# An antibody Fv against an archaeal aspartic protease

We start with an antibody Fv resting against a stretch of strand and loop on the clan AA aspartic protease of a Candidatus Bathyarchaeota archaeon. Nothing here has been measured: the structures and the binding outcomes are all computed predictions.

The target: MVVRVKILVETDKGKNIESSAILNSGYESDVCEIALPRKVAKKIGILLKKGVMENYGTAGPSIRVKRIPNAVRVYLVTEDRKVGPVTADAIILGSDEILLNDKLIDEFGVVLEKVGEGLWRFKDDPVSTIRKSVKAQKW

The starting design: VH: EVQLVESGGGLVQPGGSLRLSCAASGFPVGLYDIHWVRQAPGKGLEWVAYIRDDLGLKSYADSVKGRFTISADTSKNTAYLQMNSLRAEDTAVYYCAREEKEEGNHLGMAYWGQGTLVTVSS VL: DIQMTQSPSSLSASVGDRVTITCRASQSILSILAWYQQKPGKAPKLLIYSASRLQSGVPSRFSGSRSGTDFTLTISSLQPEDFATYYCQQYLSTPYTFGQGTKVEIK

Predicted structure:
């Protein structure tokens, strides 16, 4: 099981989308980064934006992906909070879920408590507050 | 102290233009969500637009899209609403408002100006 | 767009009464809802954010609650200064939308 949260993704042209996203602490980069399915990138109007082709490391073979710098603004939304936005680079993958990298997780002030159980919190939550993963939204 | 002061309202003919100003003090205007909210005489509140200048974010209500432009000038610490192709239904008191945030969490529009009246009439 | 439907449109009540105003969202907005008070000729004043959290300086007789997409503002004991119009507003996603307002008149 993984930790999923609800996010809102906005572009500078006012397009937006709500989705679940996986908080992937093993997804490392130098910057705040969001991995988007092609369908999401198309829906928010960034699929055709100019970017840089880069190698993306996986558990298997490396793949070539397009990176779009500062592509989106991301909010983390919960039952009680709307947090953000945080500016993120986008990479476009053939996968069907949105992933947030380690830098983006940290910028939202998220603490992963028991990842296998889908448990997390905000760092400024009361110690008795434990938050749960949301249902997956696939693209 | 956080303050917002609107100006630039007045009487204008249909099809005319006006520019409203929202002069901010006590905070840097470019780092906060600044909204325009209008209220037609005897009517309720209607959200018009917002800007988050440092992030390049702008959004507009459908009723004003293509006619109104929100902007900010950080050197003057002022947000603007350029209103073109004005219609009678744009007659309203226009407020600017700033969101409050706590640890990145959005807390609604906590600070409001006094409003400026725009009348669109032949 | 998310529509906010407020009821009643107006009400009359006596000082000391409990007053309840409701707001329904056309789709889920979580608890990302604010309540505002507006007195005649004045700018709106933020009362409640996150559906149930009191803004600083707001008297404790005001409270907010949520059940699904239904939101309630309650004034536990109406005071003369509470004569005003009340608006809910969703601030989850643009366009941000207000309810049509509830005018509270004192008998």

Numbering runs sequentially along each chain, without an antibody numbering scheme. The light-chain loops cover target V77 through K82, and light-chain R66 forms a salt bridge with target E79. The third heavy-chain loop hydrogen-bonds to the backbone of target K82 and G84, while the second lies by target R73 and P85. We compare each mutant with the parent sequence, the best design so far.

## Heavy-chain H106E + light-chain L92S

Heavy-chain H106E + light-chain L92S greatly weakens predicted binding. In the parent, the histidine packs against target Y75 and K82 and hydrogen-bonds to the backbone of K82 and G84, while the leucine covers target V77. Glutamate and serine may fill those places poorly, but the mutant cannot be placed reliably, so its contacts are unknown. We keep the parent.

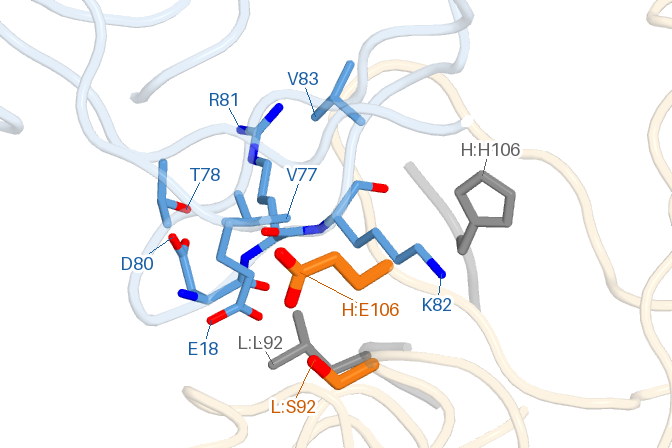
Heavy-chain H106E + light-chain L92S, laid onto the parent's pose near target V77 and K82, with old side chains gray, new ones orange and target residues blue. Each close-up shows one of several predicted models, with close polar atoms joined by dashes; some don't hold up in repeat predictions, and the text doesn't count them.

## Light-chain I32Q + Y91Q

Light-chain I32Q + Y91Q, compared with the parent sequence, is predicted to reduce affinity. Isoleucine lies against target R81 and K82, whose long side chains offer nonpolar surface; the more polar glutamine touches only K82. Light-chain Q91 retains the backbone hydrogen bond to K82, but light-chain S50 loses its bond to target D80. Thinner packing may be the cost, and the parent stays.

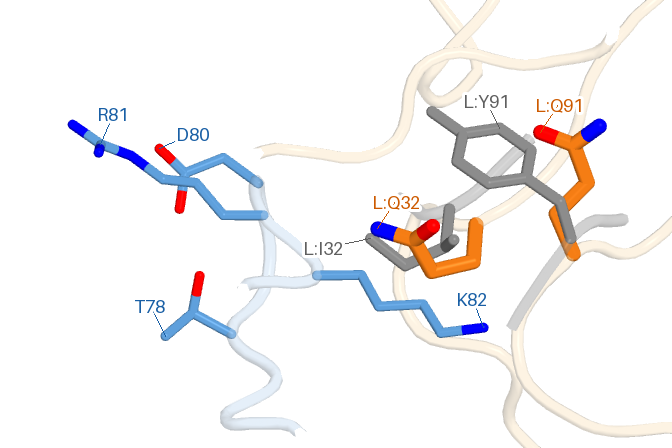
Light-chain I32Q + Y91Q beside target D80, R81 and K82.

## Heavy-chain G104M + N105I

For heavy-chain G104M + N105I, the model expects binding to rise. Glycine offers only a backbone hydrogen bond to target G84. Methionine keeps it and extends over target V83, G84, V86 and F108, a hydrophobic patch well suited to a flexible, nonpolar side chain. Isoleucine still packs on target R81, though the asparagine's bond to the K82 backbone goes. We carry both edits forward.

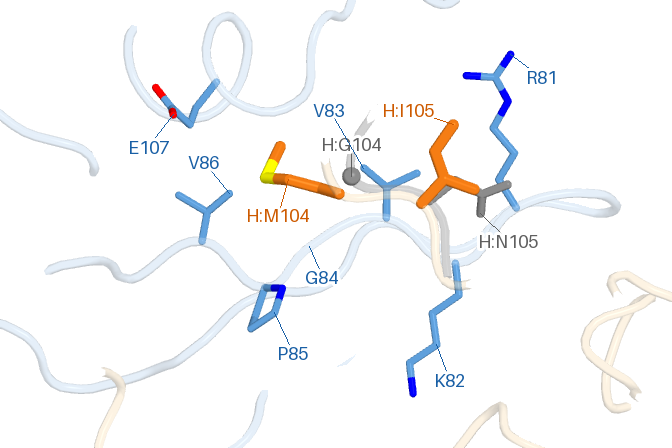
Heavy-chain G104M + N105I alongside target R81, V83, G84 and V86.

## Heavy-chain Y50N + L55W

Under heavy-chain Y50N + L55W, predicted binding is worse. Tyrosine hydrogen-bonds to target E10, whereas the shorter asparagine makes no lasting contact. Tryptophan packs on target G84 and P85, but the leucine's backbone bond to target R73 disappears. The extra bulk apparently does not repay these losses, and we drop both edits.

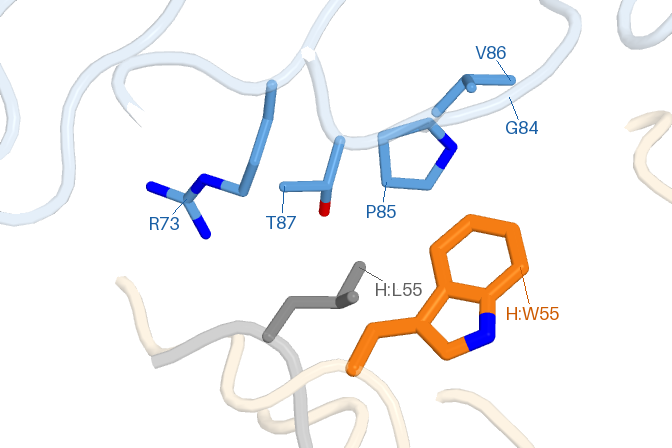
Heavy-chain L55W near target R73, G84 and P85.

## Heavy-chain L55G + light-chain S31N

Heavy-chain L55G + light-chain S31N sharply weakens modelled binding. Glycine gives up the leucine's packing on target P85 and its bond to target R73. Heavy-chain R52 now contacts both, putting its positive charge near that of R73, which is probably unfavorable. Asparagine still hydrogen-bonds to target E79 and packs against it, but loses the serine's backbone-to-backbone link. The parent stands.

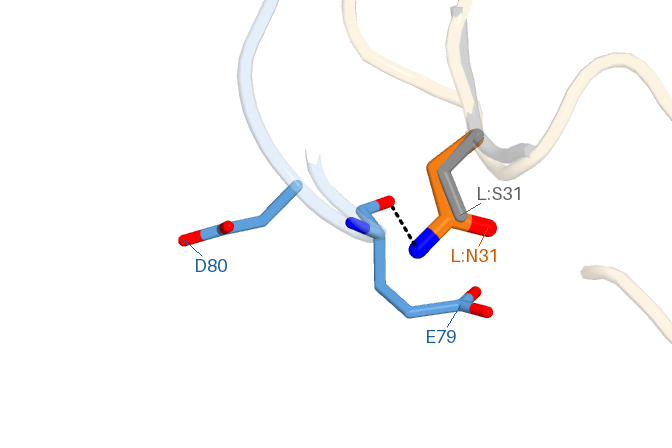
Light-chain S31N next to target E79 and D80.

## Heavy-chain I105L + light-chain Y91R

Heavy-chain I105L + light-chain Y91R is predicted to reduce affinity greatly relative to the parent sequence. Yet leucine still packs on target R81, and arginine keeps the backbone bond to target K82, so the contacts do not explain the drop. A new positive charge near that lysine is one possible cause. Neither edit is kept.

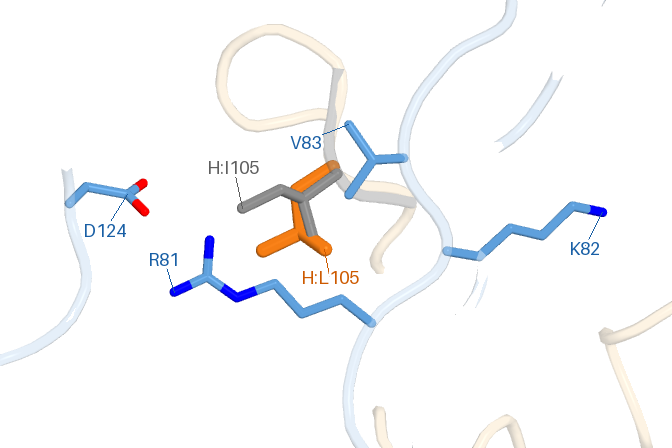
Heavy-chain I105L beside target R81, K82 and V83.

## Heavy-chain Y50F + H106P

For heavy-chain Y50F + H106P, the model expects binding to fall steeply. No dependable pose emerges, so we can reason only from chemistry. Phenylalanine lacks the hydroxyl that bonds to target E10. Proline has neither a backbone NH nor the histidine's ring, and could disrupt the pairing with target K82 and G84. We stay with the parent.

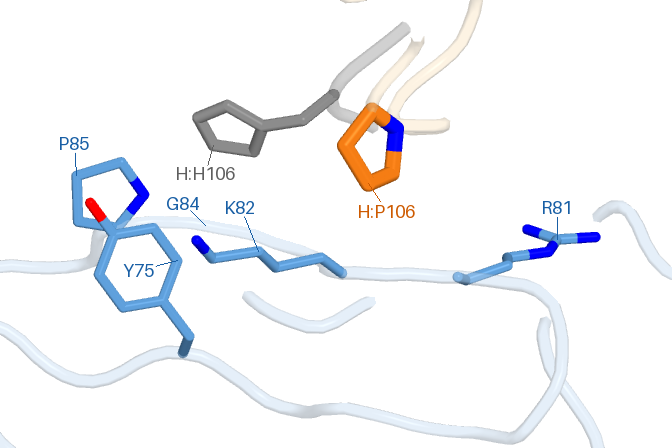
Heavy-chain H106P near target Y75, K82 and G84.

## Heavy-chain K58T + M104I

Under heavy-chain K58T + M104I, predicted binding is worse. The lysine only grazes target G14, and threonine has no stable contact. Isoleucine holds on to target V83 and G84 but no longer reaches V86 or F108. This suggests that length matters here as well as hydrophobicity, and we retain the parent.

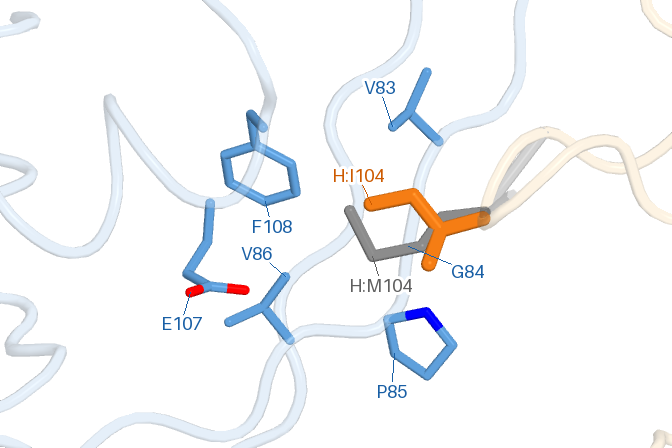
Heavy-chain M104I facing target V83, G84, V86 and F108.

## Heavy-chain R52Y + light-chain L92E

Heavy-chain R52Y + light-chain L92E strongly weakens predicted binding. The arginine just brushes target P85, and tyrosine finds no steady partner. Glutamate keeps the leucine's backbone bond to target K82 but loses its packing on V77 and sits close to target E18. Heavy-chain E103 also approaches target D124. These like charges probably outweigh new packing of heavy-chain L57 on P85, and the parent stays.

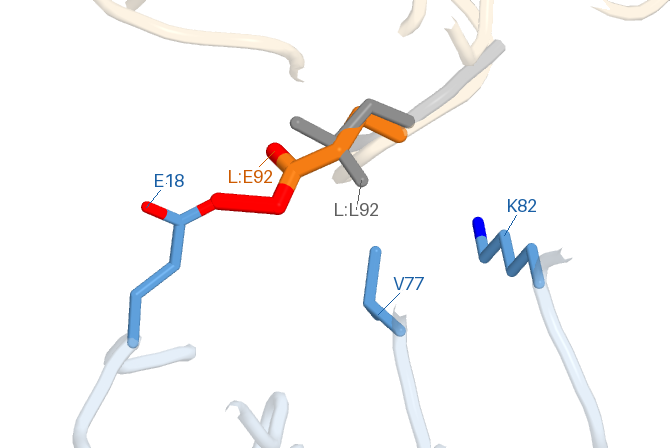
Light-chain L92E among target E18, V77 and K82.

## Light-chain S31N + Y91H

Light-chain S31N + Y91H, set against the parent sequence, is predicted to reduce affinity by a wide margin. Asparagine again trades the backbone-to-backbone link with target E79 for packing. Histidine preserves the backbone bond to target K82, as glutamine and arginine did, so the contacts reveal no cost of replacing the tyrosine. We cannot separate the edits and keep neither.

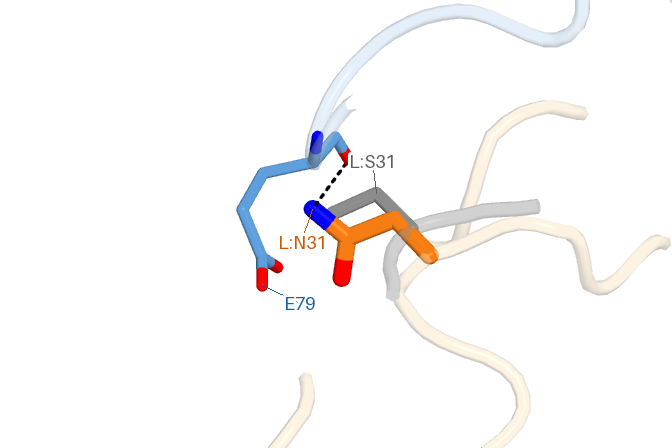
Light-chain S31N against target E79.

## Heavy-chain L57Q + light-chain T94H

For heavy-chain L57Q + light-chain T94H, the model expects binding to rise. Glutamine packs on target R73 as leucine did. Threonine only skims target E10 and N16, whereas histidine hydrogen-bonds to E10 and, through its backbone, to N16. These polar links plausibly outweigh what is lost: the bond from heavy-chain L55 to R73, and the packing of heavy-chain H106 on target Y75. This mutant becomes the parent.

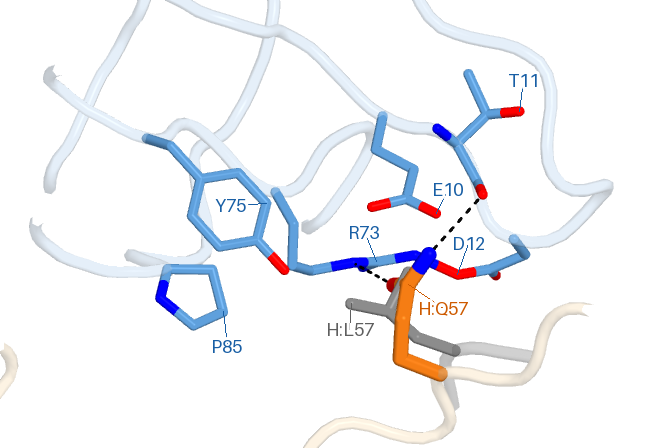
Heavy-chain L57Q near target E10, R73 and Y75.

## Heavy-chain H106Q + light-chain L92V

Under heavy-chain H106Q + light-chain L92V, modelled binding is worse. Glutamine reproduces the histidine's contacts with target K82 and G84. Valine keeps the backbone bond to K82 but loses the leucine's packing on target L8 and V77, the likelier cost. Light-chain S93 now touches L8 and heavy-chain Q57 bonds to the target D12 backbone, apparently too little to compensate. The parent remains.

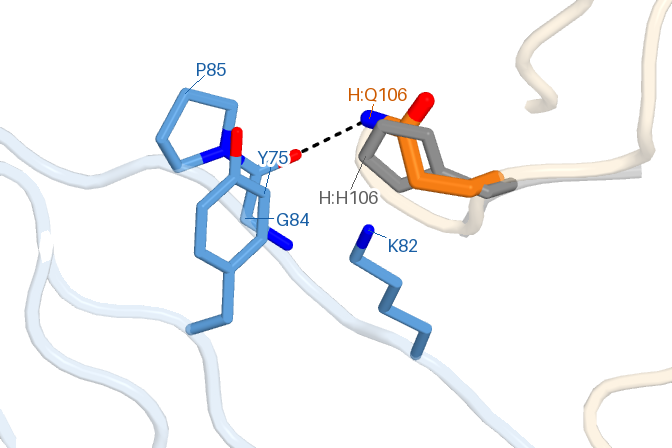
Heavy-chain H106Q beside target Y75, K82 and G84.

## Heavy-chain R52G + M104Y

Heavy-chain R52G + M104Y weakens predicted binding. Glycine removes a glancing contact with target P85, and heavy-chain L55 stops packing there too. Tyrosine keeps the contacts with target G84 and gains a hydrogen bond to E107, but leaves V83, V86 and F108. As with isoleucine, less coverage of this patch accompanies the decline. We discard both edits.

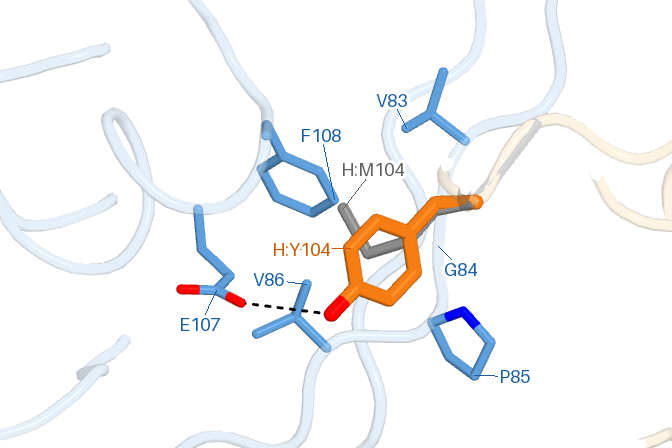
Heavy-chain M104Y near target V83, V86, E107 and F108.

## Heavy-chain I105V + light-chain S50Q

Heavy-chain I105V + light-chain S50Q, compared with the parent sequence, is predicted to leave affinity about the same. Valine, branched like isoleucine, still packs on target R81. Glutamine turns the serine's faint contact with target D80 into a hydrogen bond to its backbone. Both edits may be neutral, or they may cancel, and the parent is unchanged.

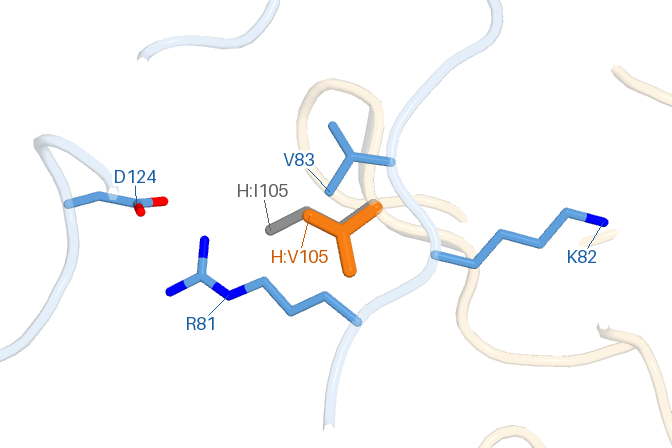
Heavy-chain I105V beside target R81 and V83.

## Heavy-chain Y50M + A110G

For heavy-chain Y50M + A110G, the model expects binding to rise. In this parent the tyrosine only brushes target E10 and Y75, and neither methionine nor either residue at heavy-chain 110 makes lasting contact. The gain appears nearby, where the backbones of heavy-chain L55 and G56 now hydrogen-bond to target R73. The edits may act indirectly by letting that loop settle. We keep both.

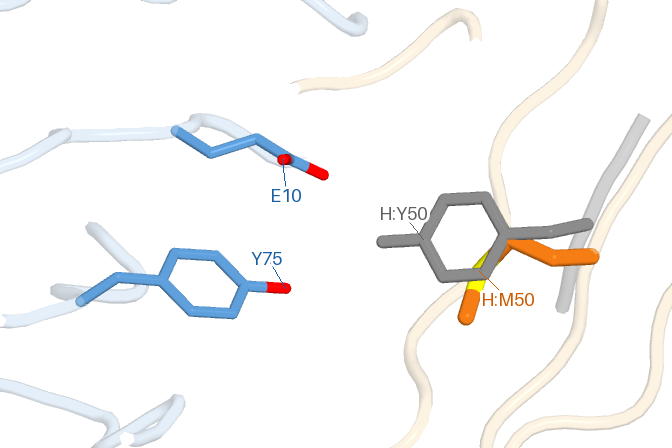
Heavy-chain Y50M near target E10 and Y75.

## What this target wants

That last mutant is the best overall, with a confidently modelled interface and predicted binding far better than at the start. It carries heavy-chain Y50M + L57Q + G104M + N105I + A110G and light-chain T94H.

The final design: VH: EVQLVESGGGLVQPGGSLRLSCAASGFPVGLYDIHWVRQAPGKGLEWVAMIRDDLGQKSYADSVKGRFTISADTSKNTAYLQMNSLRAEDTAVYYCAREEKEEMIHLGMGYWGQGTLVTVSS VL: DIQMTQSPSSLSASVGDRVTITCRASQSILSILAWYQQKPGKAPKLLIYSASRLQSGVPSRFSGSRSGTDFTLTISSLQPEDFATYYCQQYLSHPYTFGQGTKVEIK

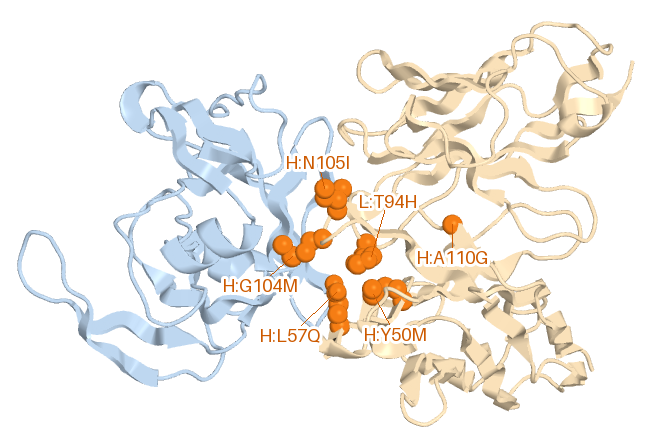
The final complex, with the target pale blue, the binder pale orange and side chains that differ from the start as orange spheres.

Every edit came paired with another, so each preference is an inference. The predictions favor a long, flexible, nonpolar side chain at heavy-chain 104 to cover target V83, V86 and F108, and a branched one at heavy-chain 105 against target R81. They favor leucine at light-chain 92 over target L8 and V77, and isoleucine at light-chain 32 along target R81 and K82.

Around target E10 they favor hydrogen-bonding side chains: light-chain H94 and heavy-chain Q57, which in the final design bonds to both E10 and Y75. They also favor keeping the backbone links from heavy-chain M104 and H106 to target G84 and K82, from light-chain S31 and Y91 to target E79 and K82, and from heavy-chain L55 and G56 to target R73. The salt bridge between light-chain R66 and target E79 persists, though no edit tests it.

The predictions argue against like charges near target E18 or R73, against shortening the side chains that cover the hydrophobic patches, and against replacing light-chain Y91 or heavy-chain H106, even when the new residue appears to make the same contacts.